# Fitting a nanobody to a thiamine-binding protein domain

How can a binder grip a surface that offers so little side chain to hold? The site on this target, a thiamine-binding protein domain-containing protein from Geodermatophilaceae, consists of helices rich in alanine and other small residues, with an adjoining loop and strand. The binder is a nanobody (VHH) of 123 residues.

Target sequence: MVIAEIQVAPSPPGTPDDPHAYVEAAIGVIQGSGLRCEVGALGTTLEGDADAVWATLRAAHEAMMAAGATGGISHLKVATVARTMDSLTAKFR

Starting nanobody: QLQLVESGGGLVQPGGSLRLSCEASGFIFRFNGMGWYRQAPGKQRELVAFINFIDEEKYADSVKGRFTISRDNAKNTVYLQMNSLRPEDTAIYYCAKVIFSYVGGEQRPDAYWGKGTPVTVSS

A model of the two together, with the target as the first chain:
């Protein structure tokens, strides 16, 4: 079990007509992965099997570049844990 | 402009096979989760097959072993091979760009759908 958080910062973040298009491309990969995920204000959290999580993190970064960003930084936090996102957050919800 | 164009539906006898195709445009296909929904008369639309960007597949219990989803990223196309068809498989089949979001303690699928292709399984 792996829990991860990714914040993508493409440069530029989108186009004049769609100012967050490249950010949204990266988030869309995570949301379309089938993994449990939660989109937050500063990043997106996801959990699953280690191989699936790592592949999704890589694809999210690649998607913002493929969508049109000329550069970008992704900030990743990755935890190998025996706990789920829900078990870690349930008492605060 | 996001577009999903389904084809390959029709009338087939029980035990027969059909292959549905869906050509997609307006988004970067290879990075997106794709799926097939169906809606029988009087029933809710249901996700029957899903494939993610690394070709991991998921199926509804009612179609496991009979239906196979696949994708061809070079053609921006997703397929549904439907074998051993039964009368209860009669429905309109919709190609979809699928996301999963977490709402109210549940992970829920959401989708952008095409217009659908009808499939009738009847003697």
């Amino acid at each position: 079990m792996v829990i991860a958080e990714i914040q993508v910062a493409p440069s530029p973040p989108g186009t004049p007509d769609d100012p967050h298009a490249y950010v949204e491309a990266a988030i869309g990969v995570i949301q379309g992965s089938g993994l449990r995920c939660e989109v937050g204000a500063l990043g997106t959290t996801l959990e699953g099997d280690a191989d699936a999580v790592w592949a999704t993190l890589r694809a999210a970064h690649e998607a913002m570049m493929a969508a049109g960003a000329t550069g970008g930084i992704s900030h990743l936090k990755v935890a190998t844990v025996a706990r789920t996102m829900d078990s870690l957050t349930a008492k605060f919800r | 402009q996001l577009q999903l164009v389904e084809s390959g539906g029709g009338l087939v006898q029980p035990g027969g096979s059909l292959r549905l195709s869906c050509e997609a445009s307006g988004f970067i296909f290879r990075f997106n989760g794709m799926g097939w929904y169906r809606q029988a008369p009087g029933k809710q639309r249901e996700l029957v097959a899903f494939i993610n960007f690394i070709d991991e597949e998921k199926y509804a219990d009612s179609v496991k072993g009979r239906f196979t989803i696949s994708r061809d990223n070079a053609k921006n196309t997703v397929y549904l091979q439907m074998n051993s068809l039964r009368p209860e498989d009669t429905a309109i089949y919709y190609c979809a760009k699928v996301i999963f979001s977490y709402v109210g303690g549940e992970q829920r699928p959401d989708a952008y759908w095409g217009k659908g292709t009808p499939v009738t399984v009847s003697s």

All structures and binding outcomes here are computed predictions, not measurements. Each variant is compared with the parent, the best design so far. Numbering is sequential along each chain and follows no antibody scheme. Residues belong to the binder unless marked as the target's.

## 1. I99T

Problem: I99 in CDR3 rests against target Q31. Does I99T make the association less stable?

Solution: No, predicted stability is about the same. Threonine keeps the contact, suggesting that this polar neighbor accepts either branched side chain. The parent retains I99.

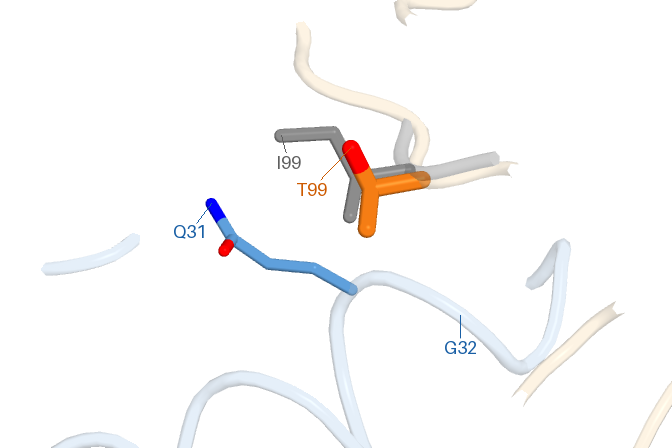
I99T beside target Q31 and G32, with the old side chain gray, the new one orange and target residues blue. Each close-up shows one of several predicted models, with close polar atoms joined by dashes; the text counts only contacts that most of the models share.

## 2. F53H

Problem: F53 in CDR2 lies against target V29, S33, A55, T56 and A59. Does F53H loosen the binder's hold?

Solution: No, the predicted hold becomes firmer. Histidine touches only target S33 and T56, and I28 loses contact with target A67. However, the new ring hydrogen-bonds to target T56, which probably outweighs the lost packing. F53H is carried forward.

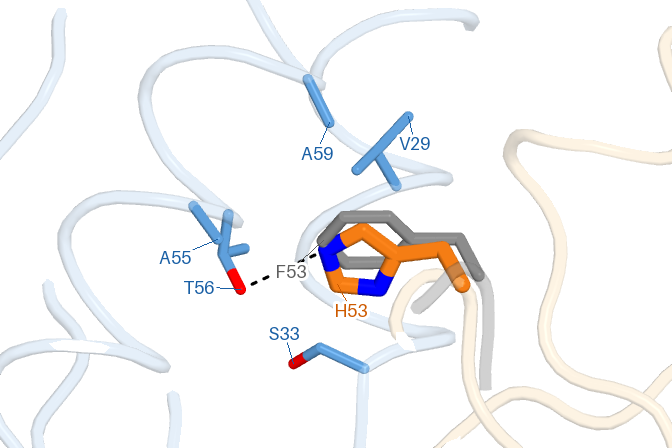
F53H with target V29, S33, A55, T56 and A59.

## 3. G33V

Problem: G33 in CDR1 just grazes target G32. What does G33V do to affinity?

Solution: It lowers predicted affinity sharply, and the binder can no longer be placed reliably. There may be no room for a side chain so near the target helix. G33 stays.

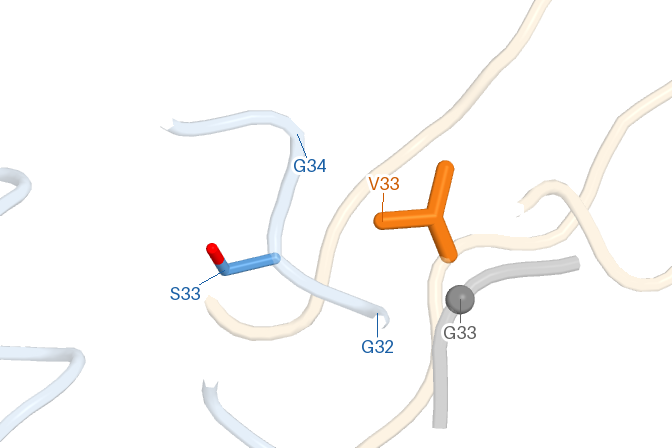
G33V with target G32, S33 and G34.

## 4. H53L

Problem: H53 touches target S33 and hydrogen-bonds to target T56. Is H53L an improvement or a regression over the parent?

Solution: A regression in predicted binding. Leucine touches only target S33, and E56 now sits near the like-charged target D49. Losing the hydrogen bond is a likely cost, perhaps compounded by repulsion. H53 stays.

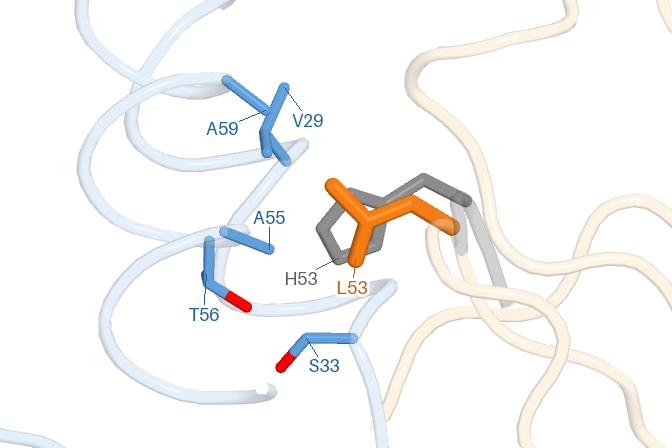
H53L with target V29, S33, A55, T56 and A59.

## 5. F31V

Problem: F31 in CDR1 spans target V29, A59, E62, A63 and A66. Does F31V destabilize the complex?

Solution: Yes, the modelled association becomes less stable. Valine reaches only target V29 and A59, apparently too small to cover this largely nonpolar patch. Y102 also loses a hydrogen bond to target R36 and contact with target E38. F31 stays.

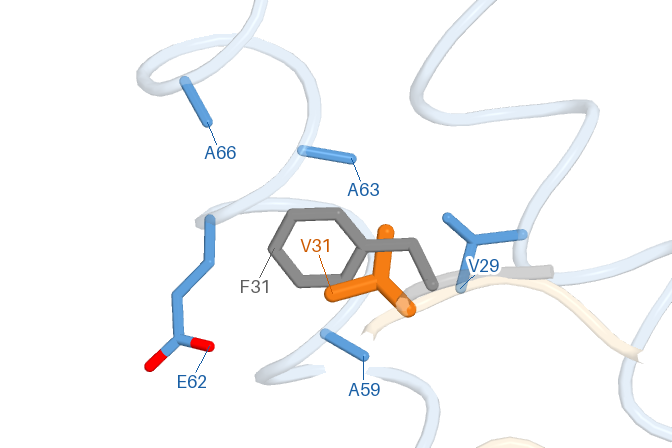
F31V with target V29, A59, E62, A63 and A66.

## 6. N32Y

Problem: N32 in CDR1 makes no consistent contact with the target. Does N32Y weaken the binder's grip?

Solution: No, the grip is predicted to tighten. Tyrosine lies against target G28 and V29 and hydrogen-bonds to the backbone of target A25, while G33 gains a backbone hydrogen bond with target G32. The target's glycine plausibly lets the ring approach the helix closely. These gains seem to outweigh two losses: Y102's contact with target E38 and Q107's bond to the backbone of target L35. N32Y joins the parent.

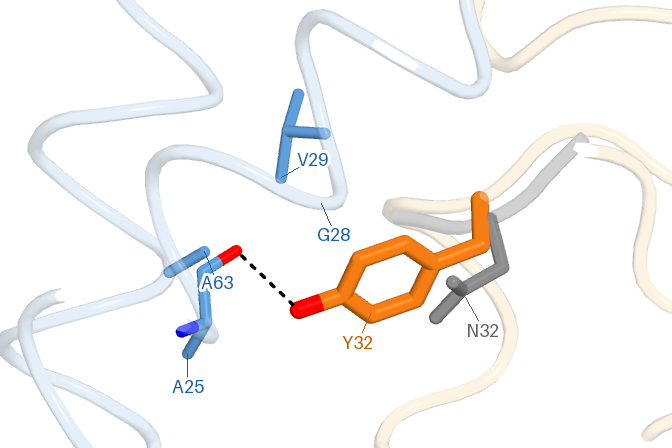
N32Y with target A25, G28, V29 and A63.

## 7. H53V

Problem: H53 still meets target S33 and T56, hydrogen-bonding to the latter. How does H53V affect affinity?

Solution: Predicted affinity falls steeply, with no dependable bound structure to inspect. Valine is shorter and its side chain cannot hydrogen-bond, which may explain the loss. H53 stays.

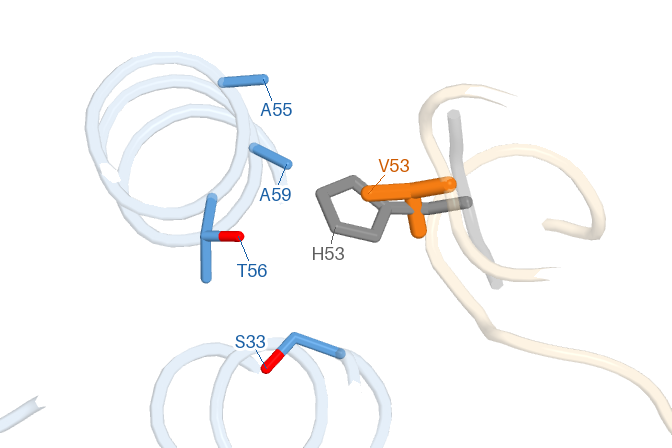
H53V with target S33, A55, T56 and A59.

## 8. I28T

Problem: I28 in CDR1 contacts target A66. Is I28T a step forward or back?

Solution: Neither; predicted binding is on par with the parent. Threonine only brushes target A66, so this contact appears to contribute little. The parent keeps I28.

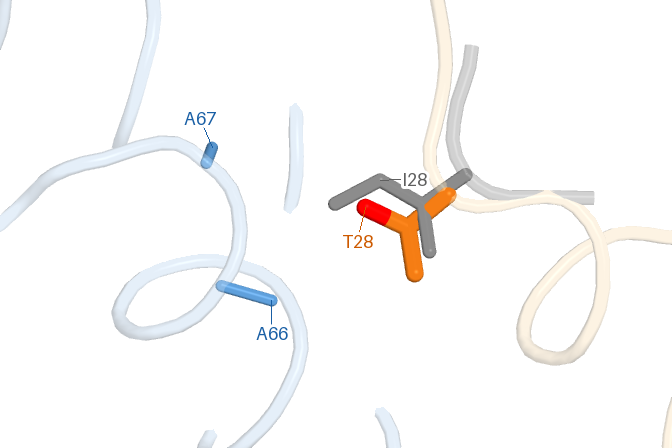
I28T with target A66 and A67.

## 9. F100G

Problem: F100 in CDR3 rests on target G34 and shares a backbone hydrogen bond with target Q31. Does F100G make the association less stable?

Solution: Yes, computed stability drops. The backbone bond survives, but the contact with target G34 disappears, as does I99's with target Q31. The ring probably supplies packing that the backbone cannot replace. F100 stays.

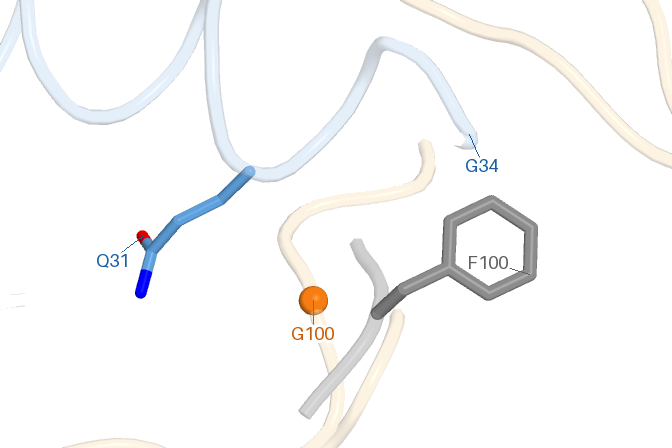
F100G with target Q31 and G34.

## 10. Y32F

Problem: Y32 covers target G28 and V29 and hydrogen-bonds to the backbone of target A25. Does Y32F reduce the binder's hold?

Solution: Yes, the predicted hold is greatly reduced. Phenylalanine keeps the ring contacts, but the bond to target A25 is gone, along with G33's backbone bond to target G32. Only a hydroxyl has been removed, so that group likely anchors this part of CDR1. Y32 stays.

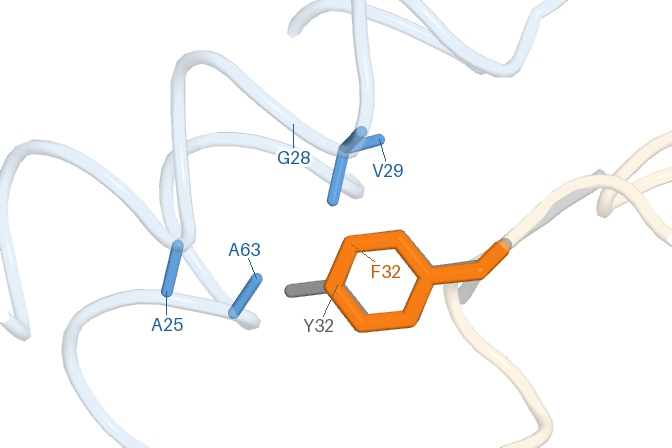
Y32F with target A25, G28, V29 and A63.

## 11. F50L

Problem: F50 in CDR2 sits against target S33 and G34. What does F50L do to affinity?

Solution: It lowers expected affinity severely and leaves the binder's placement uncertain. A flat aromatic face may fit these small residues at the helix end better than branched leucine does. F50 stays.

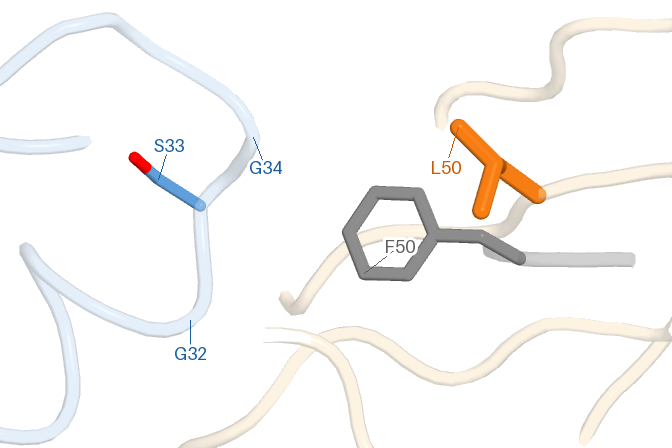
F50L with target G32, S33 and G34.

## 12. F31N

Problem: F31 covers target V29, A59, E62, A63 and A66. Is F31N an improvement or a regression?

Solution: A large regression in predicted binding, with no convincing docked arrangement. Like valine, asparagine is smaller than the ring, and it presumably pays a further price for bringing a polar amide to a mostly nonpolar patch. F31 stays.

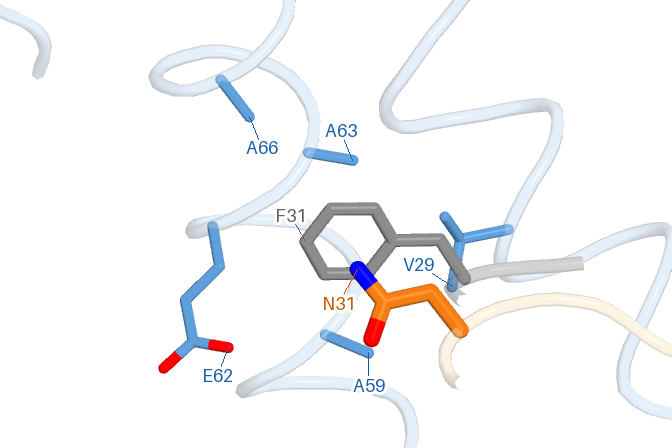
F31N with target V29, A59, E62, A63 and A66.

## 13. F100T

Problem: F100 contacts target G34 and pairs its backbone with that of target Q31. Does F100T destabilize the association?

Solution: Yes, the modelled association is far less stable. Threonine, like glycine, keeps only the backbone bond, again pointing to the ring's value. The contacts do not explain why threonine fares worse than glycine. F100 stays.

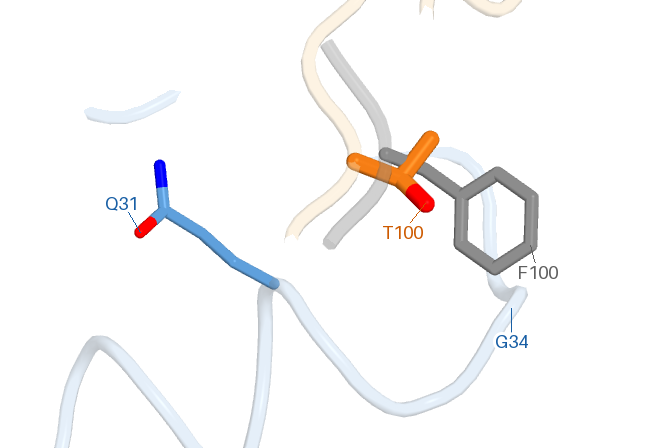
F100T with target Q31 and G34.

## 14. H53F

Problem: H53 touches target S33 and hydrogen-bonds to target T56. Does H53F, which restores the starting residue, loosen the hold?

Solution: Yes, the predicted hold is much weaker, and no reliable complex emerges. As with leucine and valine, the missing hydrogen bond is a plausible cause. The starting design does dock with F53 and differs only in having N32, a dependence on context that the contacts leave unexplained. H53 stays.

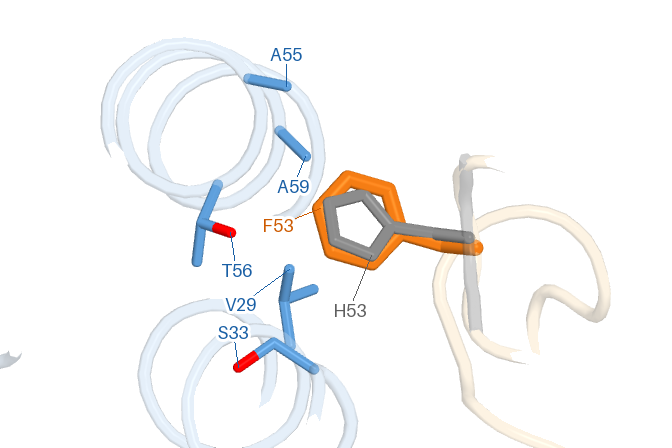
H53F with target V29, S33, A55, T56 and A59.

## 15. Y102I

Problem: Y102 in CDR3 leans on target R36 and hydrogen-bonds to it. What does Y102I do to affinity?

Solution: It raises predicted affinity. Isoleucine contacts target E38 instead, while Q107 settles against target R36 and regains its bond to the backbone of target L35. The smaller side chain may let CDR3 fit better along the target's loop and strand. Y102I is carried forward.

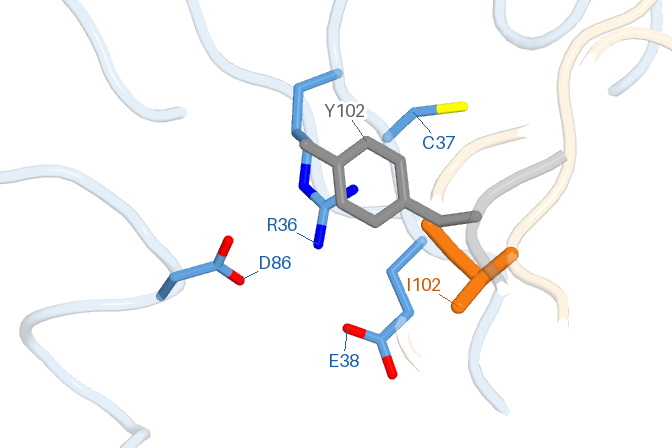
Y102I with target R36, C37, E38 and D86.

## 16. S101V

Problem: S101 in CDR3 makes only glancing contact with target Q31. Is S101V an improvement or a regression?

Solution: An improvement in predicted binding. Valine also only skims target Q31, so the contacts do not explain the gain. Its branched side chain might favor a useful loop shape. S101V joins the parent.

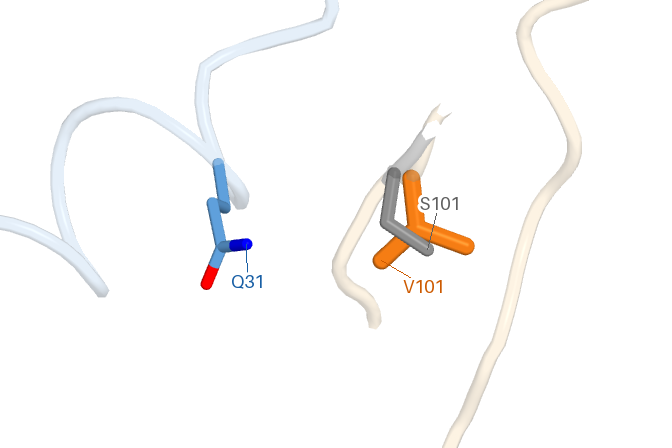
S101V with target Q31.

## 17. G33A

Problem: G33 lightly touches target G32. Does G33A make the association less stable?

Solution: Yes, predicted stability falls sharply. Alanine presses against target G32, but F31 loses contact with target V29, F50 with target S33, and I54 with target A55. Together with the valine result, this suggests that even a methyl group wedges the surfaces apart. G33 stays.

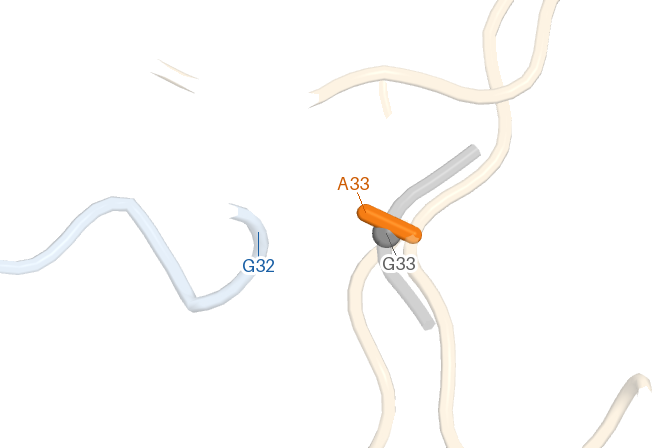
G33A with target G32.

## What this target wants from a binder

The best design in the series is N32Y+F53H+S101V+Y102I. It is predicted to bind far better than the start, and its interface is modelled with confidence.

Final nanobody: QLQLVESGGGLVQPGGSLRLSCEASGFIFRFYGMGWYRQAPGKQRELVAFINHIDEEKYADSVKGRFTISRDNAKNTVYLQMNSLRPEDTAIYYCAKVIFVIVGGEQRPDAYWGKGTPVTVSS

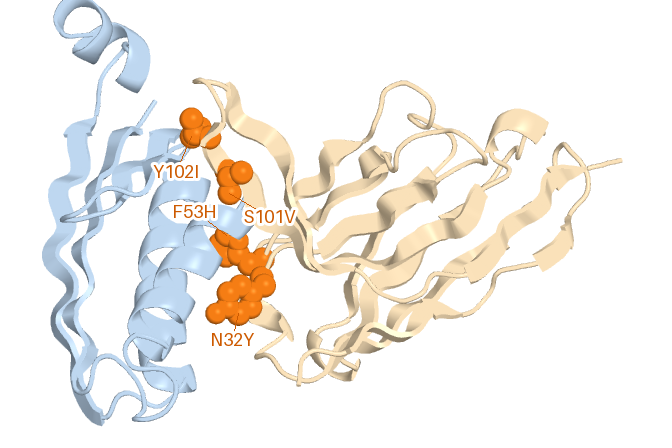
The whole final complex, with the target pale blue, the binder pale orange and side chains that differ from the start as orange spheres.

The predictions favor aromatic rings laid over the target's small residues. F31 covers the helical patch around target V29, A59 and A63, while F50 and F100 both meet target G34. Every smaller replacement tried at these positions weakens predicted binding.

They also favor rings that carry a well-placed polar group. Position 32 calls for tyrosine, whose hydroxyl reaches the backbone of target A25, and position 53 for histidine, which hydrogen-bonds to target T56. In the final model, N52, K58 and Q107 add bonds to the backbone of target S33, G34 and L35 respectively, although no variant tests them directly.

In CDR3, valine is preferred to serine at 101 and isoleucine to tyrosine at 102, possibly through effects on loop shape. Positions 28 and 99 accept threonine with little predicted change.

The models argue against shrinking the rings at 31, 50 and 100, removing the hydrogen-bonding groups at 32 and 53, or adding a side chain at 33, where glycine appears to let the two proteins sit close together.